The binder covers a mixed surface on a DUF5615 domain-containing protein from Caloramator: one face of a short helix, the neighboring strands and the loops around them. Hydrophobic side chains lie at the center of this patch, with polar and charged groups around its rim.

Target sequence: MIISIDDSLVDLYNQLKNLGYDVHKISENITSDAYIYSEKTTPLYKLNSMIEAKEGGSLMINCDNMDLKDIIYSIHHKTYTPLF

Starting binder, a 92-residue minibinder: SEAERFFRFLKRNLHNINPRDVVRGILRFIAQYESKKEREDKAKFFVRNLGLSSKDKREMIRYARDIKENHAEKYGIPKEVIDIFIEQLKRN

In silico complex, binder last:
Amino acid sequence: MIISIDDSLVDLYNQLKNLGYDVHKISENITSDAYIYSEKTTPLYKLNSMIEAKEGGSLMINCDNMDLKDIIYSIHHKTYTPLF
Amino acid sequence: SEAERFFRFLKRNLHNINPRDVVRGILRFIAQYESKKEREDKAKFFVRNLGLSSKDKREMIRYARDIKENHAEKYGIPKEVIDIFIEQLKRN
């Protein structure tokens, strides 16, 4: 699983890297299975111009109001229900 | 166009994005335009082209209303933009 994260999210990047995840910065332009961003720094409509998601789609994780456990859960359990 | 690029991004990833984030993303995109007509045209574009079921539209209206009441000021989304989007969801 390849993960890209907003360049501004330095602490989260380091935490995921230290846990052994294959994590990269969005500026590296690596097509990824999951993208982690903060709406505070990079709204979704801007993110679309910064990345090339997979043809079948990539997971978009807004990390606002999420702790590390929430983010890890989202990485392993892609589940968005239409009722959110 | 910028709208077409964002539309393609949303369509490709629609089931991989939190639905609330989809609604907020569209609203913030539409808010970039100044005129009511441009905002209406952009809102109509997304609503007509995303392939939304009646259930999807009702859920998006619910999220948009929650954003209007609780989060619009935080993200700089004019309430007019939210009202325009809701109206287009109802009409289309």

All structures and binding changes here are computed, not measured. Each round mutates the parent, the best design so far.

In the starting complex, the binder's first helix lays Phe6 and Phe9 against the target helix around Leu44. The following binder loop pairs with the target strand at Met60, and the second helix reaches the target's Asn62, Glu39 and Tyr45.

Round 1 puts arginine in place of Phe6 (first helix), methionine in place of Asn16 (loop), and alanine and lysine in place of Arg28 and Phe29 (second helix). The set is predicted to be strongly unfavorable. No reliable binding mode emerges. Both phenylalanines and Arg28 rest on the target's Tyr45 in the parent, so charged or truncated replacements plausibly strip that ring of its cover, although no single mutation can be blamed.

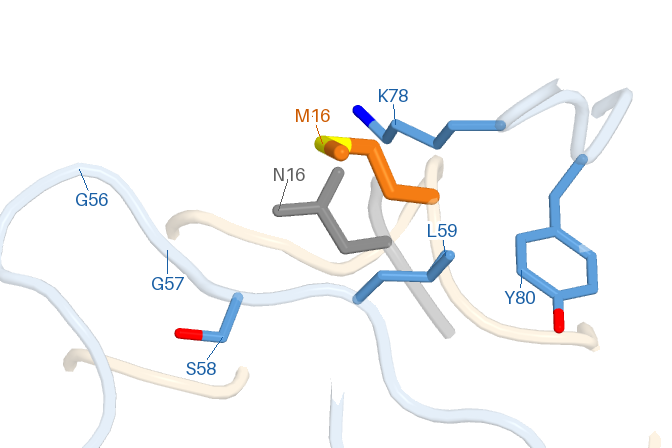
Methionine in place of Asn16, laid onto the parent's pose near target Gly57, Ser58 and Leu59, with the old side chain gray, the new one orange and target residues blue. Each close-up shows one of several predicted models, with close polar atoms joined by dashes; the text counts only contacts that most of the models share.

Round 2 tests alanine in place of Asp21, in the second helix. Relative to the parent, it makes the predicted interaction much weaker. The aspartate hydrogen-bonds to the target's Asn62 and packs against it, whereas alanine only grazes this area. Binder Glu59 also loses contact with target Leu83. A methyl group cannot accept a hydrogen bond, which likely explains much of the cost.

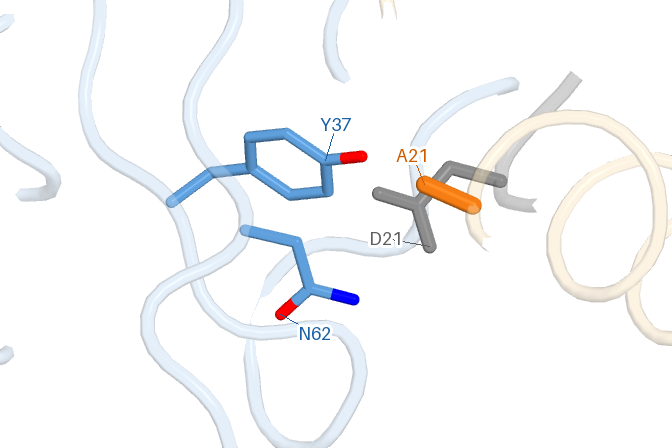
Alanine in place of Asp21, with target Tyr37 and Asn62.

Round 3 combines leucine in place of Phe9, isoleucine in place of Pro19 (second helix), serine in place of Asp21 and methionine in place of Tyr75 (fourth helix). What they do is sharply reduce predicted binding. The complex cannot be modelled with confidence. Phe9 normally fits among the target's Leu44, Asn48, Ile51 and Met60, a space leucine may underfill, and serine may be too short to reach target Asn62.

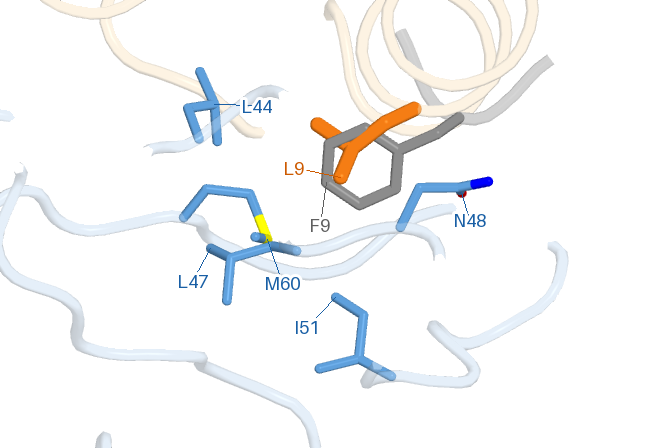
Leucine in place of Phe9, with target Leu44, Asn48, Ile51 and Met60.

In round 4, leucine in place of Arg20, in the second helix, has essentially no predicted effect. Neither side chain makes lasting contact with the target, so the charge at this position appears to matter little. The parent is retained.

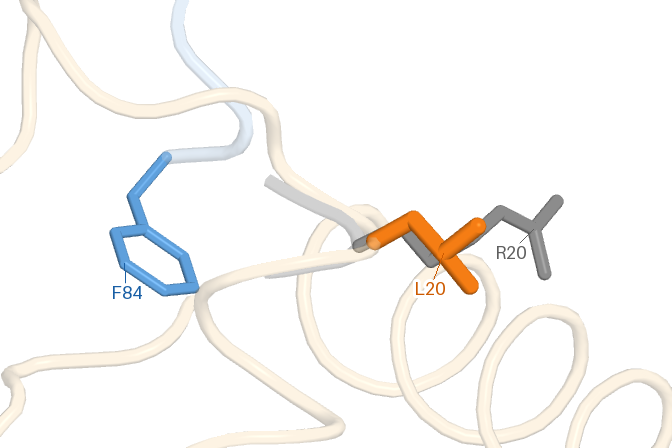
Leucine in place of Arg20, with target Phe84.

Round 5 places tryptophan at the first helix's Arg5. Relative to the parent, the predicted interaction is much weaker. Arginine hydrogen-bonds to the side chain and backbone of target Asn48 and lies against Ser49; the variant has no dependable placement. A broad, rigid indole may be hard to accommodate at this polar edge.

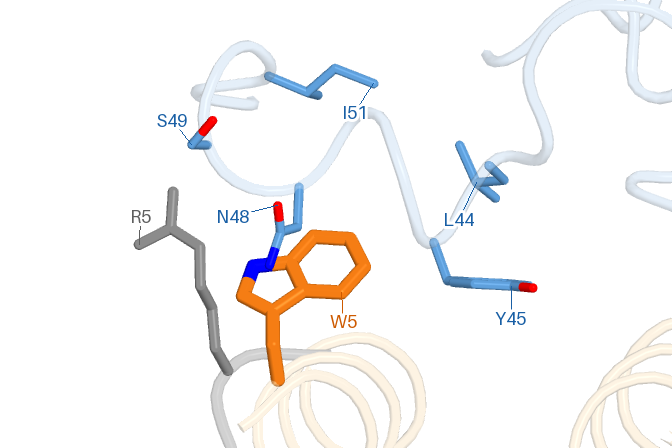
Tryptophan in place of Arg5, with target Tyr45, Asn48 and Ser49.

Round 6 introduces threonine in place of both Phe9 and Asn16, and, in the second helix, glutamate in place of Arg24 and tyrosine in place of Phe29. Together they greatly reduce predicted binding. The binder's position becomes uncertain. Threonine offers little of the bulk that Phe9 buries, and Glu24 would bring negative charge near the target's Glu39. Either could contribute.

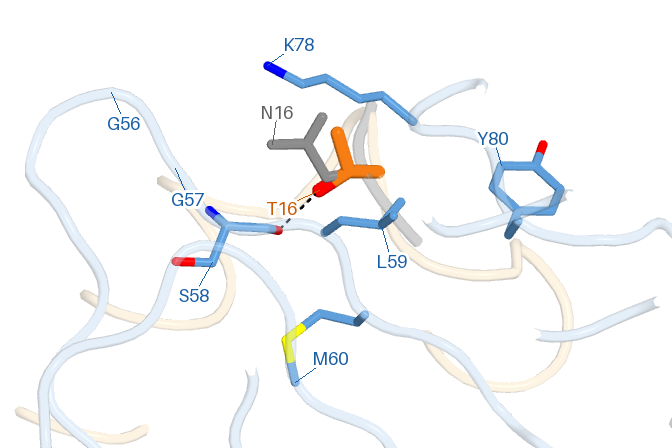
Threonine in place of Asn16, with target Ser58, Leu59 and Met60.

Round 7 carries glutamate, alanine and isoleucine in place of Arg5, Phe9 and Leu10 in the first helix, and leucine in place of Glu59 in the fourth. The combination is computed to be highly unfavorable. No credible complex results. Removing the Phe9 ring would leave a gap beside target Leu44 and Met60, a likely cause that these simultaneous mutations cannot confirm.

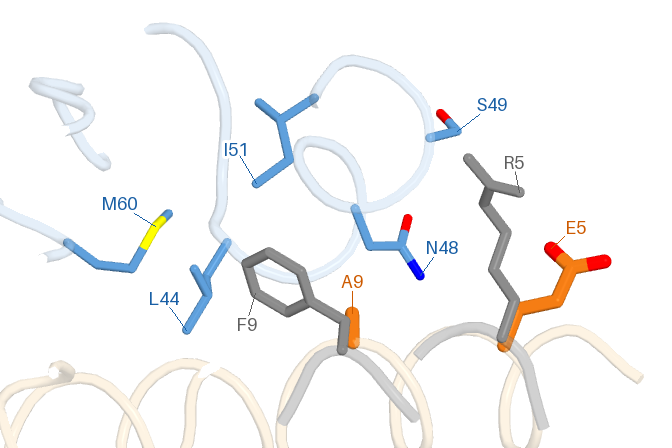
Alanine in place of Phe9 and glutamate in place of Arg5, with target Leu44, Asn48, Ile51 and Met60.

Round 8 tests leucine in place of Arg24. Relative to the parent, it makes the predicted interaction stronger. Despite its complementary charge, the arginine only brushes target Glu39, while leucine packs against it. Binder Tyr75 gains contact with target Lys40 and a hydrogen bond to Asp64, although binder Arg12 and Asn13 lose some packing. A compact, helix-favoring side chain may seat this edge better. This variant becomes the parent.

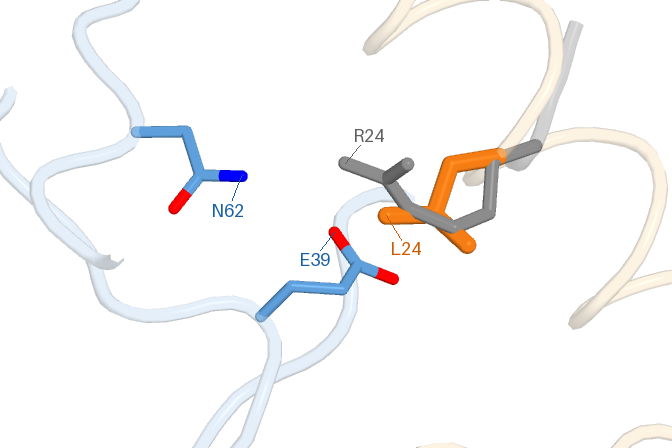
Leucine in place of Arg24, with target Glu39 and Asn62.

Round 9 puts lysine in place of Arg5, leucine in place of Phe6, serine in place of the loop residue Asn18 and aspartate in place of Pro19. Their joint effect is to cut predicted binding steeply. Leu6 keeps the target's Tyr45 but no longer reaches Leu44 or Asn48. Lys5 forms no hydrogen bond to Asn48, Asp19 gives up proline's contact with target Pro82, and binder Ile17 leaves Leu44. The hydrophobic center thus appears less well covered.

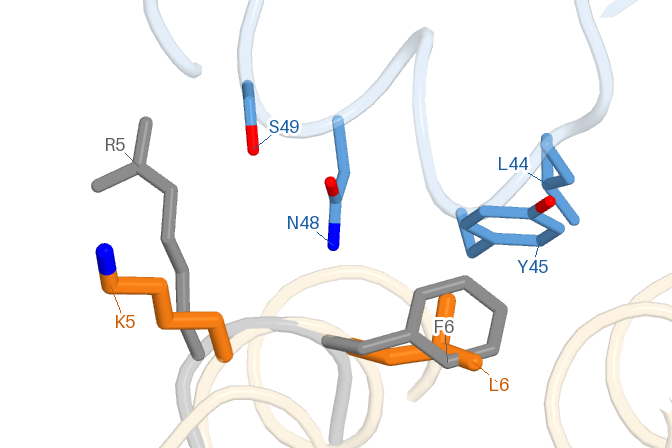
Leucine in place of Phe6 and lysine in place of Arg5, with target Leu44, Tyr45 and Asn48.

Round 10 brings histidine in place of Arg5, serine in place of Asn13 (first helix), arginine in place of Leu24 and lysine in place of Arg28. The prediction is strongly unfavorable. His5 still bonds to target Asn48, but Ser13 loses the hydrogen bond to the Ser58 backbone. Lys28 keeps the backbone bond to target Glu39 without the salt bridge or the Pro43 contact, and binder Tyr75 disengages. Even replacements of similar chemistry seem unable to preserve this geometry.

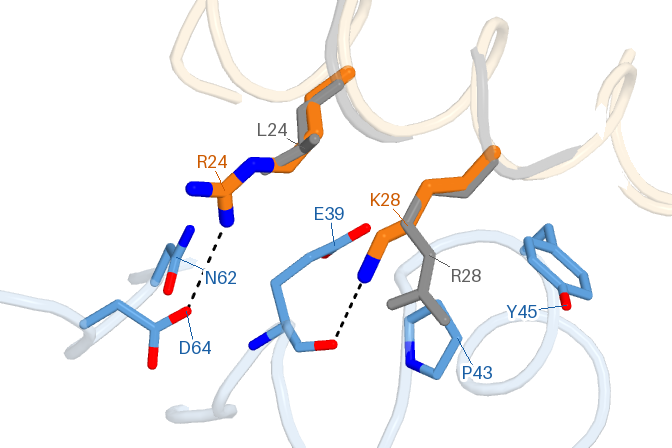
Lysine in place of Arg28 and arginine in place of Leu24, with target Glu39, Pro43 and Tyr45.

Round 11 tests histidine in place of Asn13. Relative to the parent, the predicted interaction is neither stronger nor weaker. The imidazole preserves the hydrogen bond to the target's Ser58 backbone and adds packing with Gly57, Ser58 and Met60, while binder Arg5 loses its bond to Asn48. The extra contact brings no net benefit, and asparagine stays.

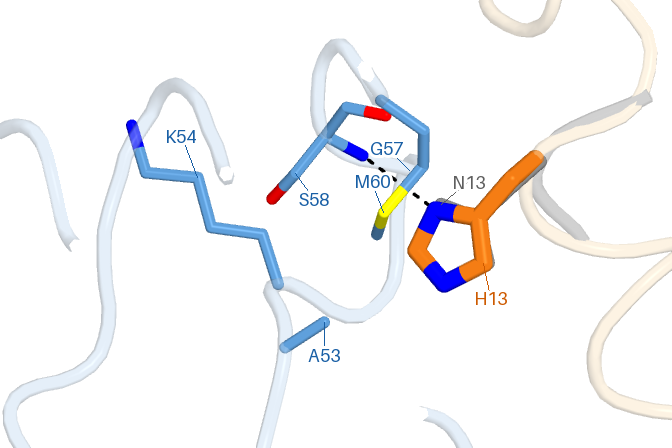
Histidine in place of Asn13, with target Gly57, Ser58 and Met60.

In round 12, what glutamine in place of Arg28 does is reduce predicted binding. The shorter, neutral side chain still touches target Tyr45 but loses Pro43, along with the salt bridge and backbone hydrogen bond to Glu39. Binder Phe6 also slips off target Leu44. A new bond from binder Asp21 to target Tyr37 apparently does not compensate for releasing Glu39.

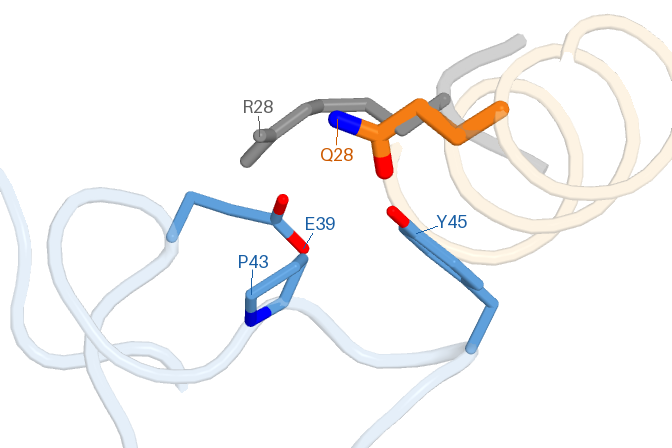
Glutamine in place of Arg28, with target Glu39, Pro43 and Tyr45.

Round 13 combines leucine in place of Phe6, phenylalanine in place of Leu10, alanine in place of Asn13 and lysine in place of Gly25 (second helix). The set is modelled as very unfavorable. No well-defined arrangement is found. Binder positions 10 and 25 both lie close to target Leu44, so enlarging them may crowd the interface, while Ala13 has no side-chain donor for the Ser58 backbone.

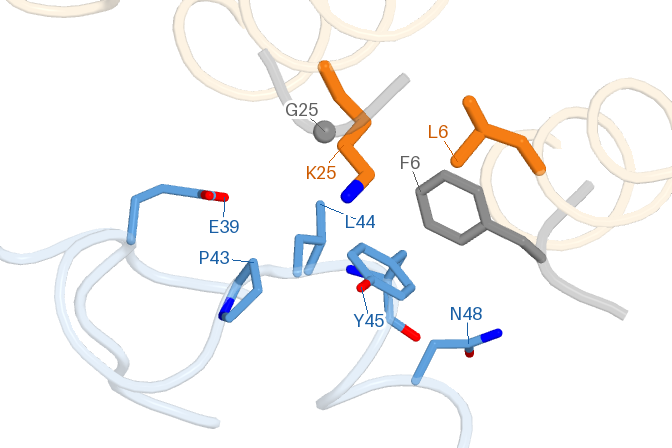
Leucine in place of Phe6 and lysine in place of Gly25, with target Glu39, Leu44 and Tyr45.

Round 14 has valine in place of both Leu10 and Arg28, isoleucine in place of Pro19 and methionine in place of Gln32 (second helix). Relative to the parent, they make the predicted interaction far weaker. Val28 retains only target Tyr45, Met32 loses that ring, and Ile19 loses Pro82. Binder Asp21 shifts from packing against target Asn62 toward Tyr37 and approaches Glu39, where like charges probably repel.

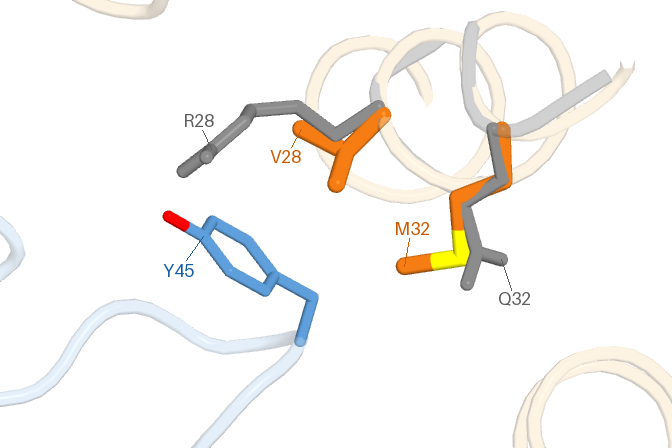
Valine in place of Arg28 and methionine in place of Gln32, with target Tyr45 and the old binder laid onto the new pose.

In round 15, lysine in place of Phe6 greatly reduces predicted binding. The ring ordinarily spans the target's Leu44, Tyr45 and Asn48, and with lysine the binder finds no convincing position. This isolated mutation suggests a need for a large nonpolar surface here, consistent with the earlier variants carrying arginine or leucine.

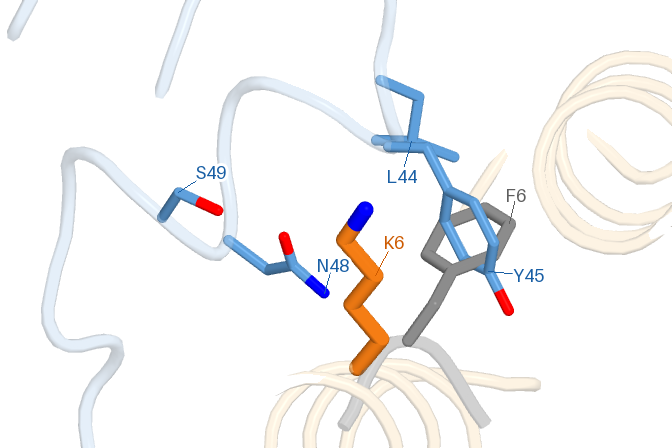
Lysine in place of Phe6, with target Leu44, Tyr45 and Asn48.

Round 16 introduces histidine in place of Arg12 (first helix), aspartate in place of Asn16, threonine in place of Arg28 and aspartate in place of the loop residue Leu52. The net predicted effect is negligible. His12 bonds to the backbone of target Lys54 and Glu55, and Asp16 maintains the backbone pairing with Met60. Thr28 replaces the salt bridge with a hydrogen bond to target Glu39 and keeps Pro43 and Tyr45, while Asp52 leaves Phe84. Gains and losses may cancel, and the parent stands.

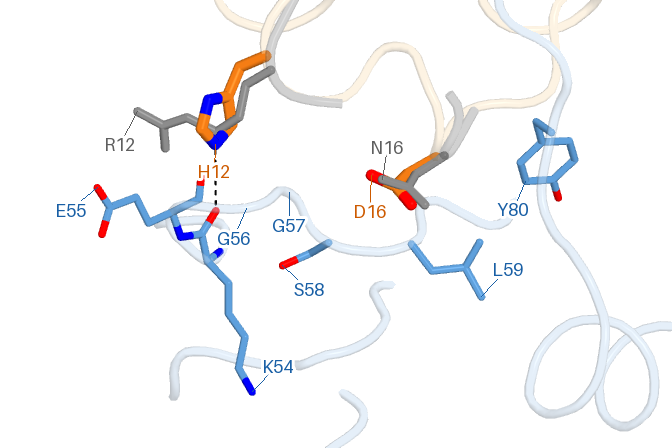
Aspartate in place of Asn16 and histidine in place of Arg12, with target Lys54, Glu55, Ser58 and Leu59.

Round 17 puts isoleucine in place of Glu4 (first helix), leucine in place of Arg12, methionine in place of Ile17 (loop) and glutamate in place of Lys74 (fourth helix). Relative to the parent, they make the predicted interaction stronger. Glu74 forms a salt bridge with target Lys40, where lysine had no stable contact. Leu12 settles on target Gly57, which arginine only skimmed. Met17 retains the target's Leu44 and Met60, and Ile4 stays clear of the interface. The charge pairing is an attractive explanation but is not isolated. All four mutations pass into the new parent.

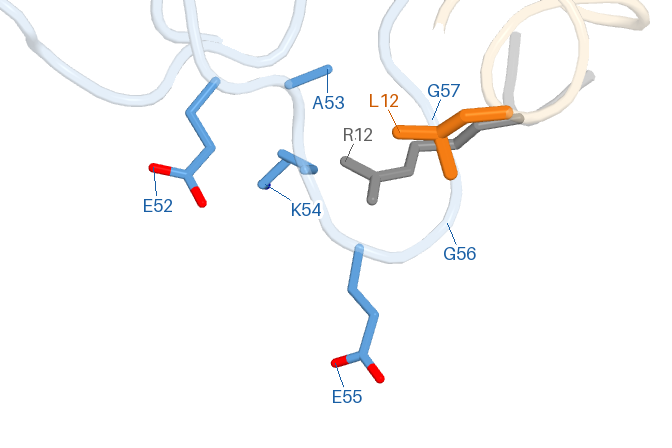
Leucine in place of Arg12, with target Glu55, Gly56 and Gly57.

In round 18, methionine in place of Asn18 leaves predicted binding about where it was. The longer side chain packs against target Tyr80, which asparagine hardly reaches. This peripheral contact seems to add little, and the mutation is not kept.

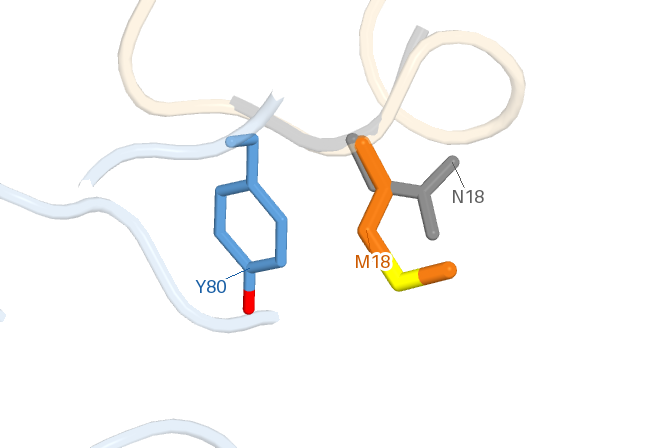
Methionine in place of Asn18, with target Tyr80.

In round 19, glutamine in place of Arg5 has no appreciable predicted effect. The hydrogen bond to target Asn48 gives way to a glancing contact, so that bond appears dispensable in this parent. The cost of tryptophan here therefore more likely reflects its bulk than the missing bond. Arginine is retained.

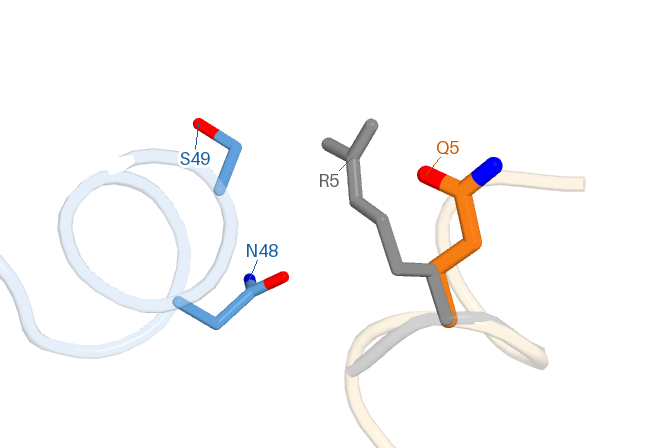
Glutamine in place of Arg5, with target Asn48 and Ser49.

The best design overall comes from round 17 and carries Ile4, Leu12, Met17, Leu24 and Glu74. Its interface is modelled with confidence, and its predicted binding is far better than that of the starting design.

Final binder: SEAIRFFRFLKLNLHNMNPRDVVLGILRFIAQYESKKEREDKAKFFVRNLGLSSKDKREMIRYARDIKENHAEEYGIPKEVIDIFIEQLKRN

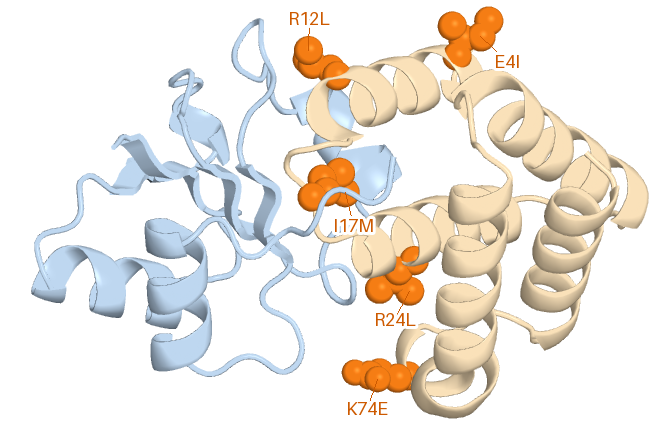
The final complex, with the target pale blue, the binder pale orange and the side chains that differ from the start as orange spheres.

The predictions favor a binder that covers the target's Leu44, Tyr45, Ile51 and Met60 with large nonpolar side chains: phenylalanine at binder positions 6 and 9, supported by an aliphatic residue at 17. The evidence is direct for position 6 and comes only from combined mutations for position 9. Around this center they favor backbone pairing at binder position 16, a hydrogen-bond donor at 13 for the target's Ser58 backbone, and aspartate at 21 for target Asn62. Binder position 28 should engage target Glu39, as arginine does and as threonine may in a suitable background.

At the rim, the favored design has leucine at binder position 24 and, with less certain individual contributions, leucine at 12 and glutamate at 74 facing target Lys40. Binder positions 18 and 20 tolerate hydrophobic replacements without predicted gain. The predictions argue against charge at position 6, smaller side chains at 6 or 9, a bulky ring such as tryptophan at 5, and mutations at 21 or 28 that abandon their polar partners on the target.